Engineer: The target is a bacterial cyclic nucleotide-binding domain-containing protein: MRGAPVKALQRVPLFADLTKREVQQIARLFKERRFSSGETVIKEGSGGAAFFVIESGEATVFIRGKKHTTLKPDDYFGEIALIDEGTRMATITATSALVCYGLTFWDFRPLVEANGVIGWKLLQRMAKMLRDTRKE

The starting nanobody is: EVQLVESGGGLVQPGGSLRLSCAASGFTLRYYWMSWVRQAPGKGLEWIGRILNDEYIDYNPSLQSLVTISRDNSKNTLYLQMNSLRAEDTATYYCARHNYDISNKLDYWGQGTTVTVSS

The predicted pose of the binder on its target:
Amino acid sequence: MRGAPVKALQRVPLFADLTKREVQQIARLFKERRFSSGETVIKEGSGGAAFFVIESGEATVFIRGKKHTTLKPDDYFGEIALIDEGTRMATITATSALVCYGLTFWDFRPLVEANGVIGWKLLQRMAKMLRDTRKE
Amino acid sequence: EVQLVESGGGLVQPGGSLRLSCAASGFTLRYYWMSWVRQAPGKGLEWIGRILNDEYIDYNPSLQSLVTISRDNSKNTLYLQMNSLRAEDTATYYCARHNYDISNKLDYWGQGTTVTVSS
């Protein structure tokens, strides 16, 4: 099982409107990453454009040094990083032996550029999110 | 402005049933994981469950037999159906929206609706 589990990706809101076949294409781009307890997965303020889904273990999210939540199997983080390169807004530290699947912006972008159906669905979803944030 | 407004709380007898509603405005409910969380008097927060859509719903295992989470996207409203209520289910019930970037982070909360289970 080298790619991310399709069922785990179907639980990610960004991919919710994609078909199983479309999700399978994305799943093959994920790489397994392993971390030891105490290891930093993502550091706040760093560059990096990767999205992660937790397969096993736990990780804790810190924002400005303050613990906010614990991520468990099937949790994910960095959904926006797949589309918009930016600095990380949180530090994520493994709090056990951690296995996750990561996908970088750079690996994702070529798939989206080559598949207009996936690209259009993502644009529609982003437009809805943008419309939601501007309703006032 | 993102707003979540819970309703449907009140007094109910033990063994009774109640459906709580969470009306969402300022965002489209369908695109987010949404949670129900409760807080009994003098106790901490207890997570009840979350829903993305009809296919993907997660429950707190200790409450799974007592609750059903659903949503009506056309009304932009989240529901919590509670059955066989007991005194220990007395609590303030909140709905909350999950952050789409950090999946387990709850970034917007309602004000809550109070359920009292008493004879």

Analyst: All the structures and binding effects discussed here are predictions, not measurements.

Engineer: Numbering sequentially along each chain, how does changing the binder's isoleucine 102 to leucine and lysine 105 to leucine alter recognition?

Analyst: Predicted recognition worsens, so the start remains the working design. Both sit in CDR3. Leu102 rests against target Met89, whereas Ile102 meets Val61, and binder Ser103 loses its hydrogen bond to target Asp75. Either residue at 105 only grazes the target. The different branching at 102 may be responsible, but it is not isolated.

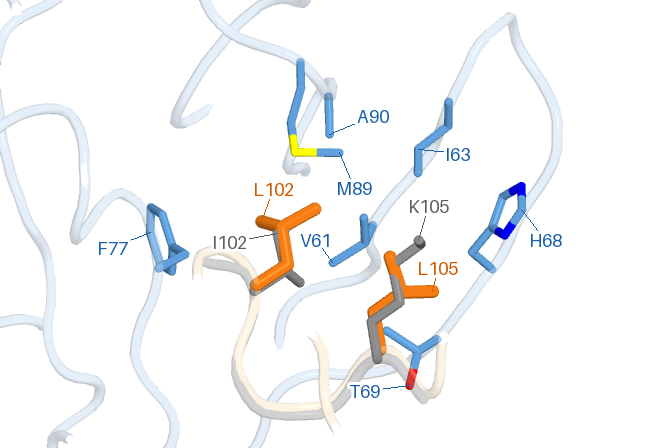
Isoleucine 102 to leucine and lysine 105 to leucine near target Val61, Thr69 and Met89, with old side chains gray, new ones orange and target residues blue. Each close-up shows one of several predicted models, with close polar atoms joined by dashes; the text goes by what most predictions agree on, which may be fewer bonds.

Engineer: How does the arginine 50 to histidine mutant compare with the working design?

Analyst: Its predicted affinity falls short. Arg50, in CDR2, forms a salt bridge with target Asp75, though it lies near the like-charged target Arg11. Histidine merely brushes Arg11. Losing the bridge probably costs more than easing the repulsion gains.

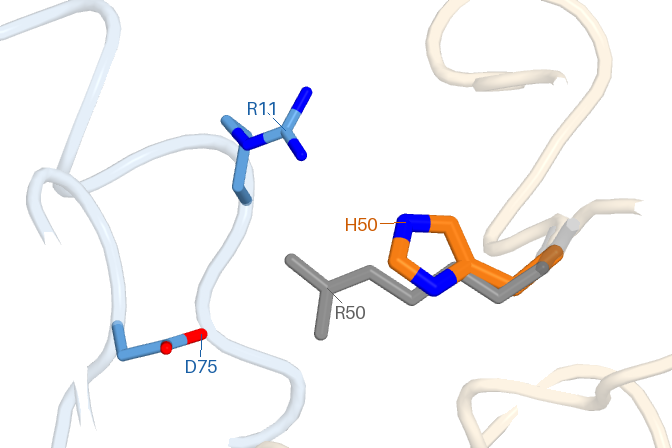
Arginine 50 to histidine, with target Arg11 and Asp75.

Engineer: Can aspartate 58 to phenylalanine, serine 103 to aspartate and lysine 105 to serine together be regarded as beneficial?

Analyst: No, they are predicted to be highly detrimental, and the mutant cannot be placed reliably. In the working design, CDR2's Asp58 pairs with target Arg11, while Ser103 hydrogen-bonds to target Asp75 and Tyr76. Removing a salt bridge and putting an acid beside Asp75 could both hurt.

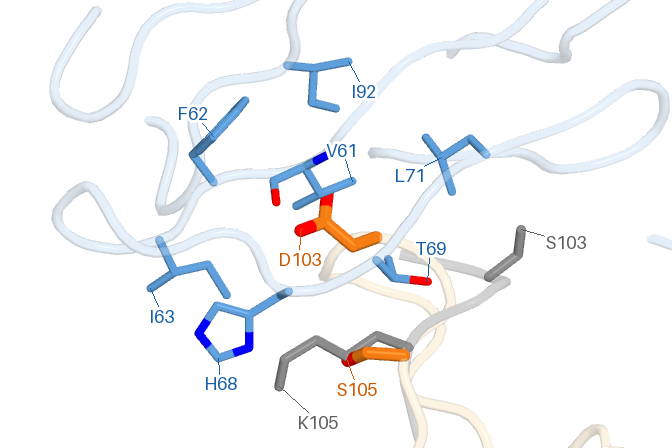
Serine 103 to aspartate and lysine 105 to serine, laid onto the earlier design's pose, near target Ile63, His68, Thr69 and Leu71.

Engineer: Would tyrosine 32 to asparagine with aspartate 101 to arginine hurt the binder's grip?

Analyst: Yes, modelled binding weakens greatly, with no dependable pose. Tyr32 in CDR1 only skims the target, but Asp101 in CDR3 hydrogen-bonds to the backbone of target Gly78, Glu79 and Ile80. A long, positive arginine may fit poorly there, though either change could contribute.

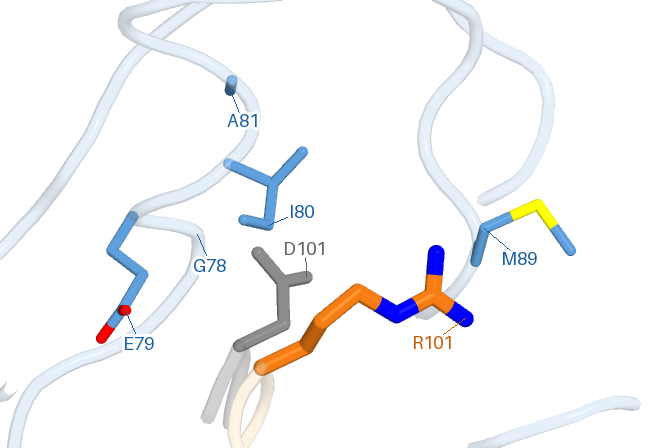
Aspartate 101 to arginine, with target Gly78, Glu79, Ile80 and Met89.

Engineer: Is binding worse or better with asparagine 104 to glutamate?

Analyst: Worse, by prediction, and the pose is uncertain. Asn104 in CDR3 hydrogen-bonds to target Thr69 and Thr70 and lies against Asp75. Glutamate lacks the amide's hydrogen-bond donor and would likely bring negative charge close to that aspartate.

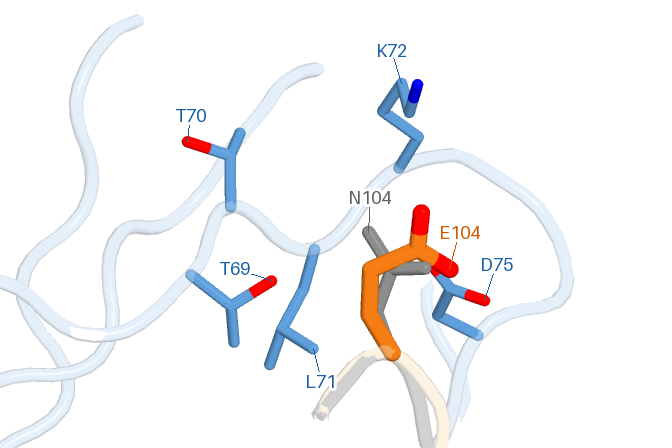
Asparagine 104 to glutamate, with target Thr69, Thr70 and Asp75.

Engineer: How do tyrosine 100 to arginine, serine 103 to isoleucine and asparagine 104 to phenylalanine alter recognition?

Analyst: Predicted recognition worsens sharply, and no trustworthy complex emerges. Tyr100 in CDR3 covers target Ile80 and Met129, a nonpolar patch unlikely to welcome a charge. The other two changes remove hydrogen-bonding side chains from the same loop, so the blame cannot be divided.

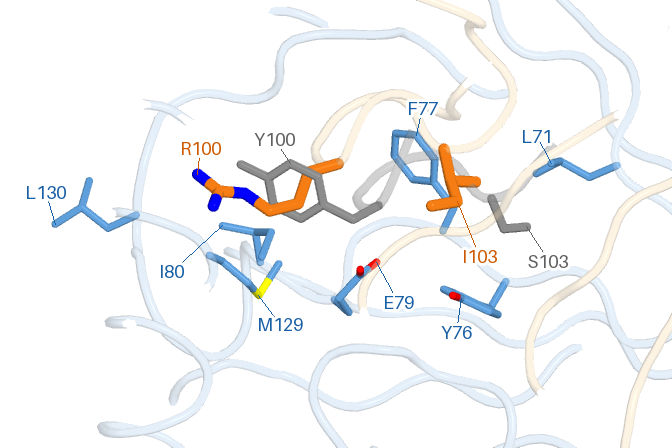
Tyrosine 100 to arginine and serine 103 to isoleucine, with target Tyr76, Ile80 and Met129.

Engineer: How does aspartate 101 to lysine alone compare with the working design?

Analyst: It falls short in predicted affinity, and its placement is unresolved. Aspartate's side chain can accept hydrogen bonds from the backbone of target Glu79 and Ile80. Lysine's cannot, and I infer that its length and positive charge suit this spot poorly.

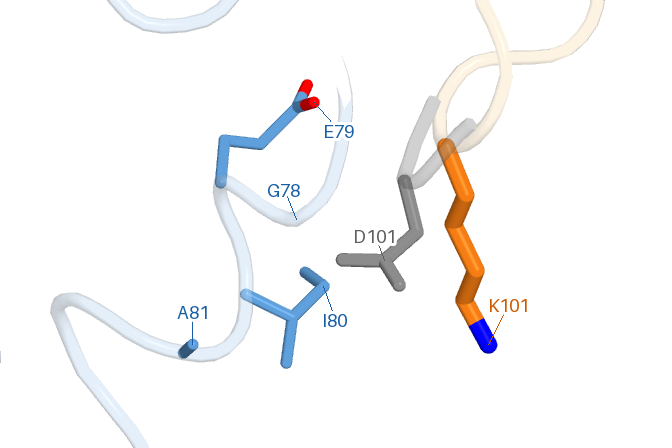
Aspartate 101 to lysine, with target Gly78 through Ala81.

Engineer: Are arginine 30 to serine, tryptophan 33 to tyrosine and aspartate 101 to glycine beneficial together?

Analyst: No, the computed effect is strongly detrimental, leaving no reliable pose. In CDR1, Arg30 hardly reaches the target, but Trp33 lies against target Arg11 and Pro13 and hydrogen-bonds to Arg11's backbone. Tyrosine may not reproduce that geometry. What glycine does on its own cannot be read from this mutant.

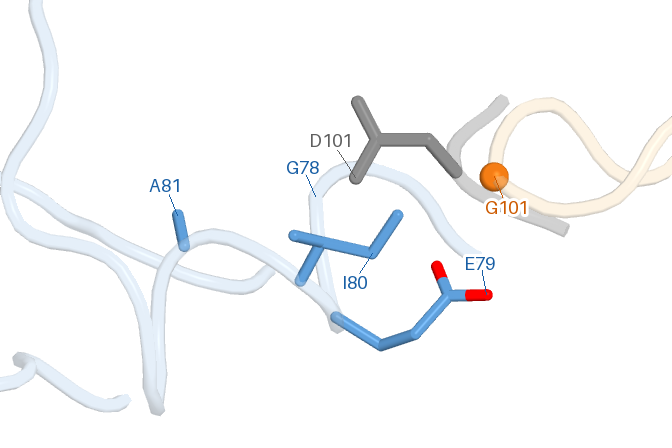
Aspartate 101 to glycine, with target Gly78 through Ala81.

Engineer: Would tryptophan 33 to arginine with serine 103 to aspartate hurt the grip?

Analyst: Yes, binding is expected to be far weaker. Without a credible pose I can only infer why, but each change brings like charges together: binder Arg33 near target Arg11, and binder Asp103 near target Asp75. The start is still the working design.

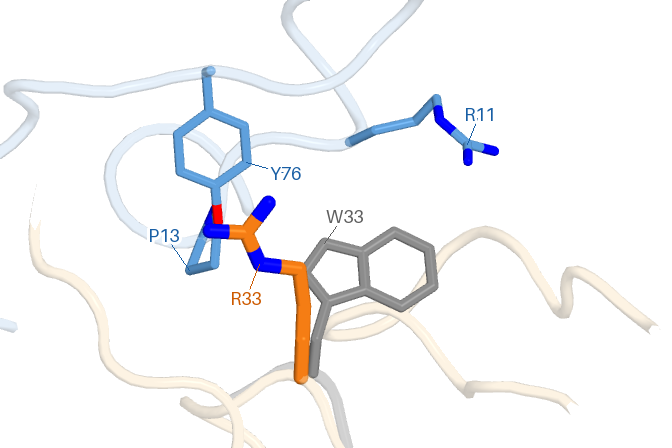
Tryptophan 33 to arginine, laid onto the earlier design's pose, with target Arg11, Pro13 and Tyr76.

Engineer: Is binding worse or better with asparagine 53 to threonine, aspartate 101 to glycine and aspartate 107 to alanine?

Analyst: Better, in the prediction, and this becomes the working design. In CDR2, Thr53 hydrogen-bonds to target Arg11's backbone, where Asn53 has no lasting contact. Gly101 bonds to target Gly78 and Glu79 through its backbone, so it needs no side chain for that. Position 107 in CDR3 has no stable contact either way.

The pose also shifts. Binder Tyr32 replaces Thr28 in hydrogen-bonding to target Asp132, binder Tyr31 trades target Lys128 for Ala16, and Trp33 leaves target Pro13. No single change can take the credit.

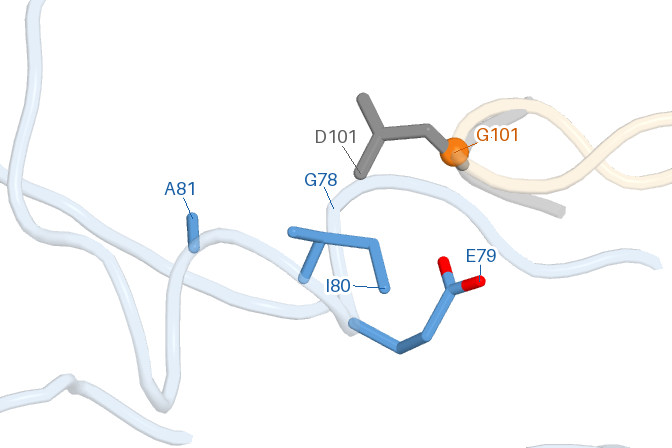
Aspartate 101 to glycine, beside target Gly78, Glu79, Ile80 and Ala81.

Engineer: How does lysine 105 to leucine by itself alter recognition?

Analyst: Predicted recognition improves, and the change is kept. Lys105 now lies against target His68, whereas leucine settles on Thr69, whose methyl group may suit a nonpolar partner. Binder Tyr100 also gains contact with target Thr133, and Ile102 with target Leu71. This points toward Leu102 as the first mutant's problem, although the background differs.

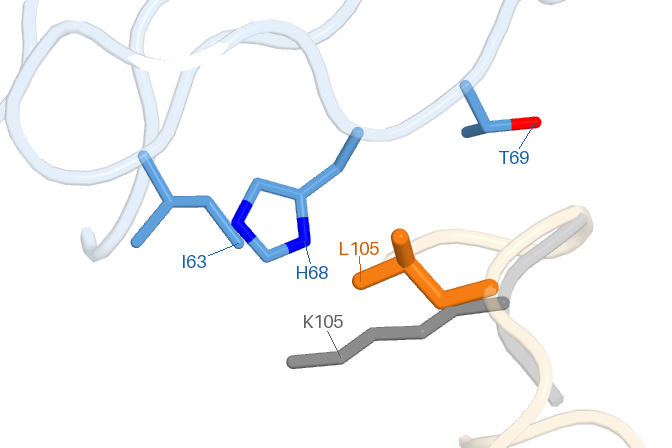
Lysine 105 to leucine, with target Ile63, His68 and Thr69.

Engineer: How does a mutant with threonine 53 to asparagine, tyrosine 100 to methionine and glycine 101 to aspartate compare?

Analyst: It falls far short in predicted affinity. Asn53 gives up the bond to target Arg11's backbone, and binder Trp33 leaves target Asp75 and Tyr76 for Pro13. Binder Arg50 comes close to the like-charged Arg11. Met100 keeps tyrosine's partners and Asp101 regains its bond to target Ile80, so the losses around Arg11 are a plausible cause, though not an isolated one.

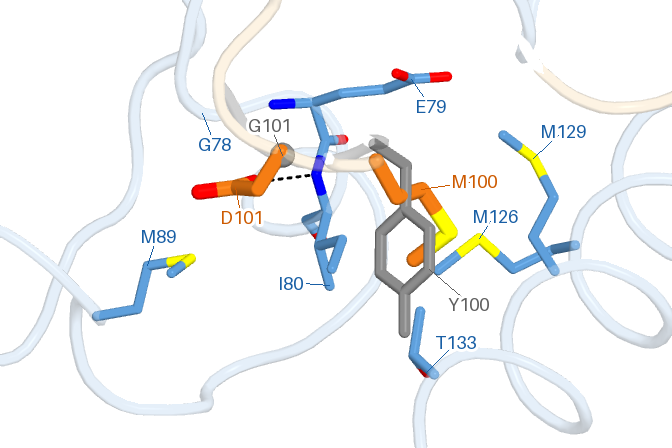
Tyrosine 100 to methionine and glycine 101 to aspartate, with target Gly78, Ile80, Met129 and Thr133.

Engineer: Can isoleucine 57 to threonine be regarded as beneficial?

Analyst: No, it is predicted to make little difference and is not kept. Neither side chain at this CDR2 position engages the target consistently.

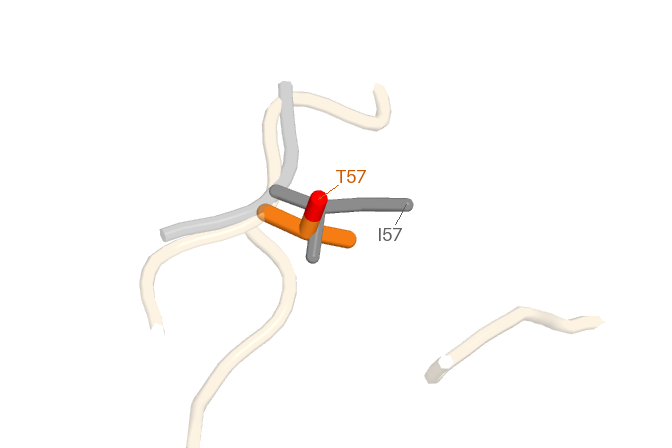
Isoleucine 57 to threonine, with no target residue near enough to draw.

Engineer: Would tyrosine 56 to phenylalanine, aspartate 58 to asparagine and tyrosine 100 to leucine hurt the grip?

Analyst: Yes, modelled binding weakens. Either ring at 56 in CDR2 rests on target Arg11. However, Asp58 now pairs with target Lys72, and neutral asparagine loses that salt bridge. Leu100 keeps target Met129 but exchanges Ile80 and Thr133 for Pro13. Either loss could matter.

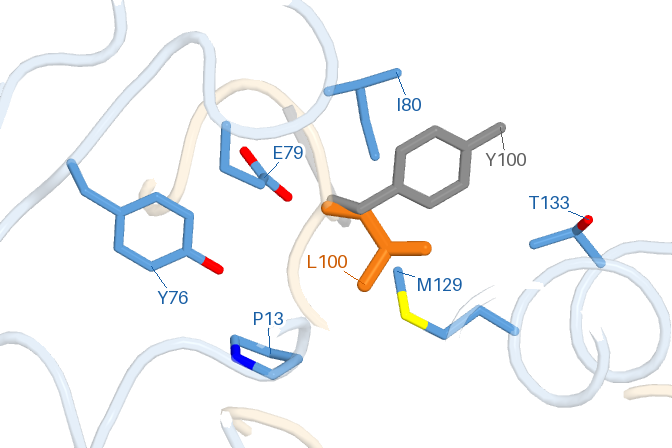
Tyrosine 100 to leucine, with target Pro13, Ile80, Met129 and Thr133.

Engineer: Is binding worse or better with arginine 30 to serine, glutamate 55 to aspartate and glycine 101 to aspartate?

Analyst: Worse, as computed. Binder positions 30 and 55 make no persistent contact before or after. Asp101 adds contacts with target Gly78 and Ile80, while binder Tyr100 gains a backbone bond to target Tyr76 and loses Thr133. Both mutants restoring Asp101 fare worse, suggesting that glycine suits this design despite touching less, but each carries other changes.

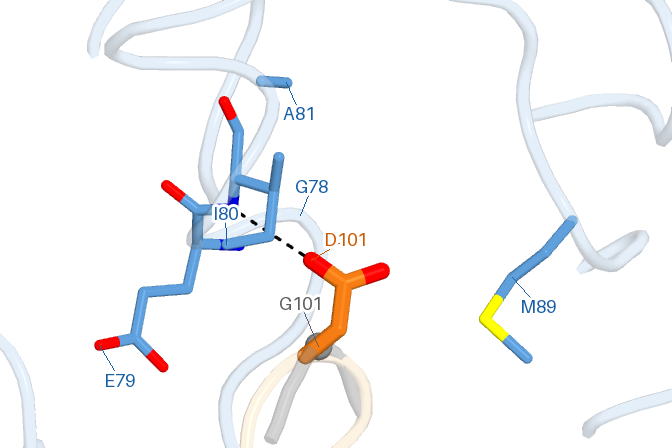
Glycine 101 to aspartate, with target Gly78, Glu79, Ile80 and Met89.

Engineer: How do glutamate 55 to glycine and asparagine 99 to glycine alter recognition?

Analyst: Predicted recognition improves, and both join the working design. Neither position, in CDR2 and CDR3 respectively, holds a contact before or after, so contacts do not explain the gain. Glycine might let the loops adopt more favorable shapes.

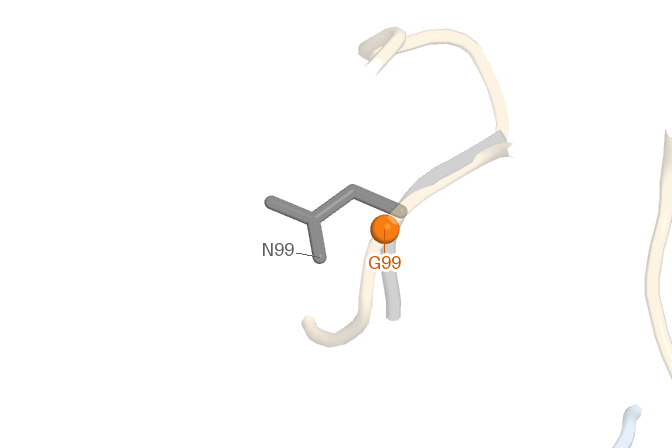
Asparagine 99 to glycine, with no target residue near enough to draw.

Engineer: Which design is best overall?

Analyst: The one carrying Thr53, Gly55, Gly99, Gly101, Leu105 and Ala107, which is predicted to bind far better than the start, with a confidently modelled interface: EVQLVESGGGLVQPGGSLRLSCAASGFTLRYYWMSWVRQAPGKGLEWIGRILTDGYIDYNPSLQSLVTISRDNSKNTLYLQMNSLRAEDTATYYCARHGYGISNLLAYWGQGTTVTVSS

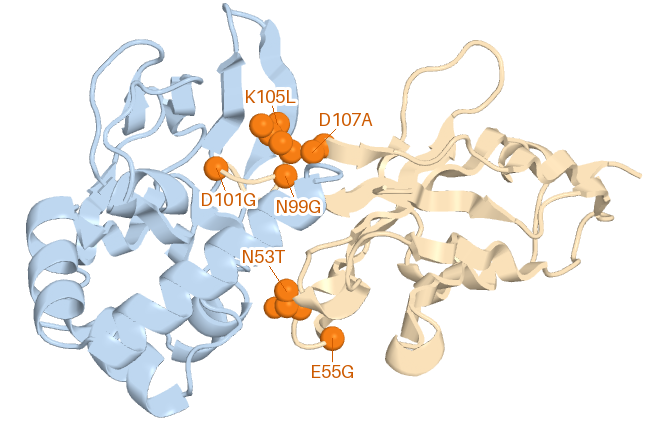
The final complex, with the target pale blue, the binder pale orange and side chains that differ from the start as orange spheres.

Engineer: What does this target want from a binder?

Analyst: The predictions favor a CDR3 that hydrogen-bonds to the target's backbone, with glycine at 101 against target Gly78 and Glu79. Small, neutral, polar side chains continue the pattern: Ser103 for target Asp75 and Tyr76, and Asn104 for target Thr69 and Thr70. Nonpolar contacts surround these, with Tyr100 on target Ile80 and Met129, Ile102 on target Val61, Leu71 and Phe77, and Leu105 on target Thr69.

Elsewhere, they favor Trp33 and Thr53 bonding to target Arg11's backbone, and the rings of Phe27 and Tyr32 against target Asp132. Charges should be complementary, with binder Arg50, Asp54 and Asp58 meeting target Asp75, Arg11 and Lys72 respectively.

They disfavor long positive side chains at 101, acids at 103 or 104 near target Asp75, and loss of Arg50's salt bridge. Replacing Trp33, Asp58, Tyr100 or Ile102 also looks risky, although that evidence, like the evidence at 103, comes only from combined changes.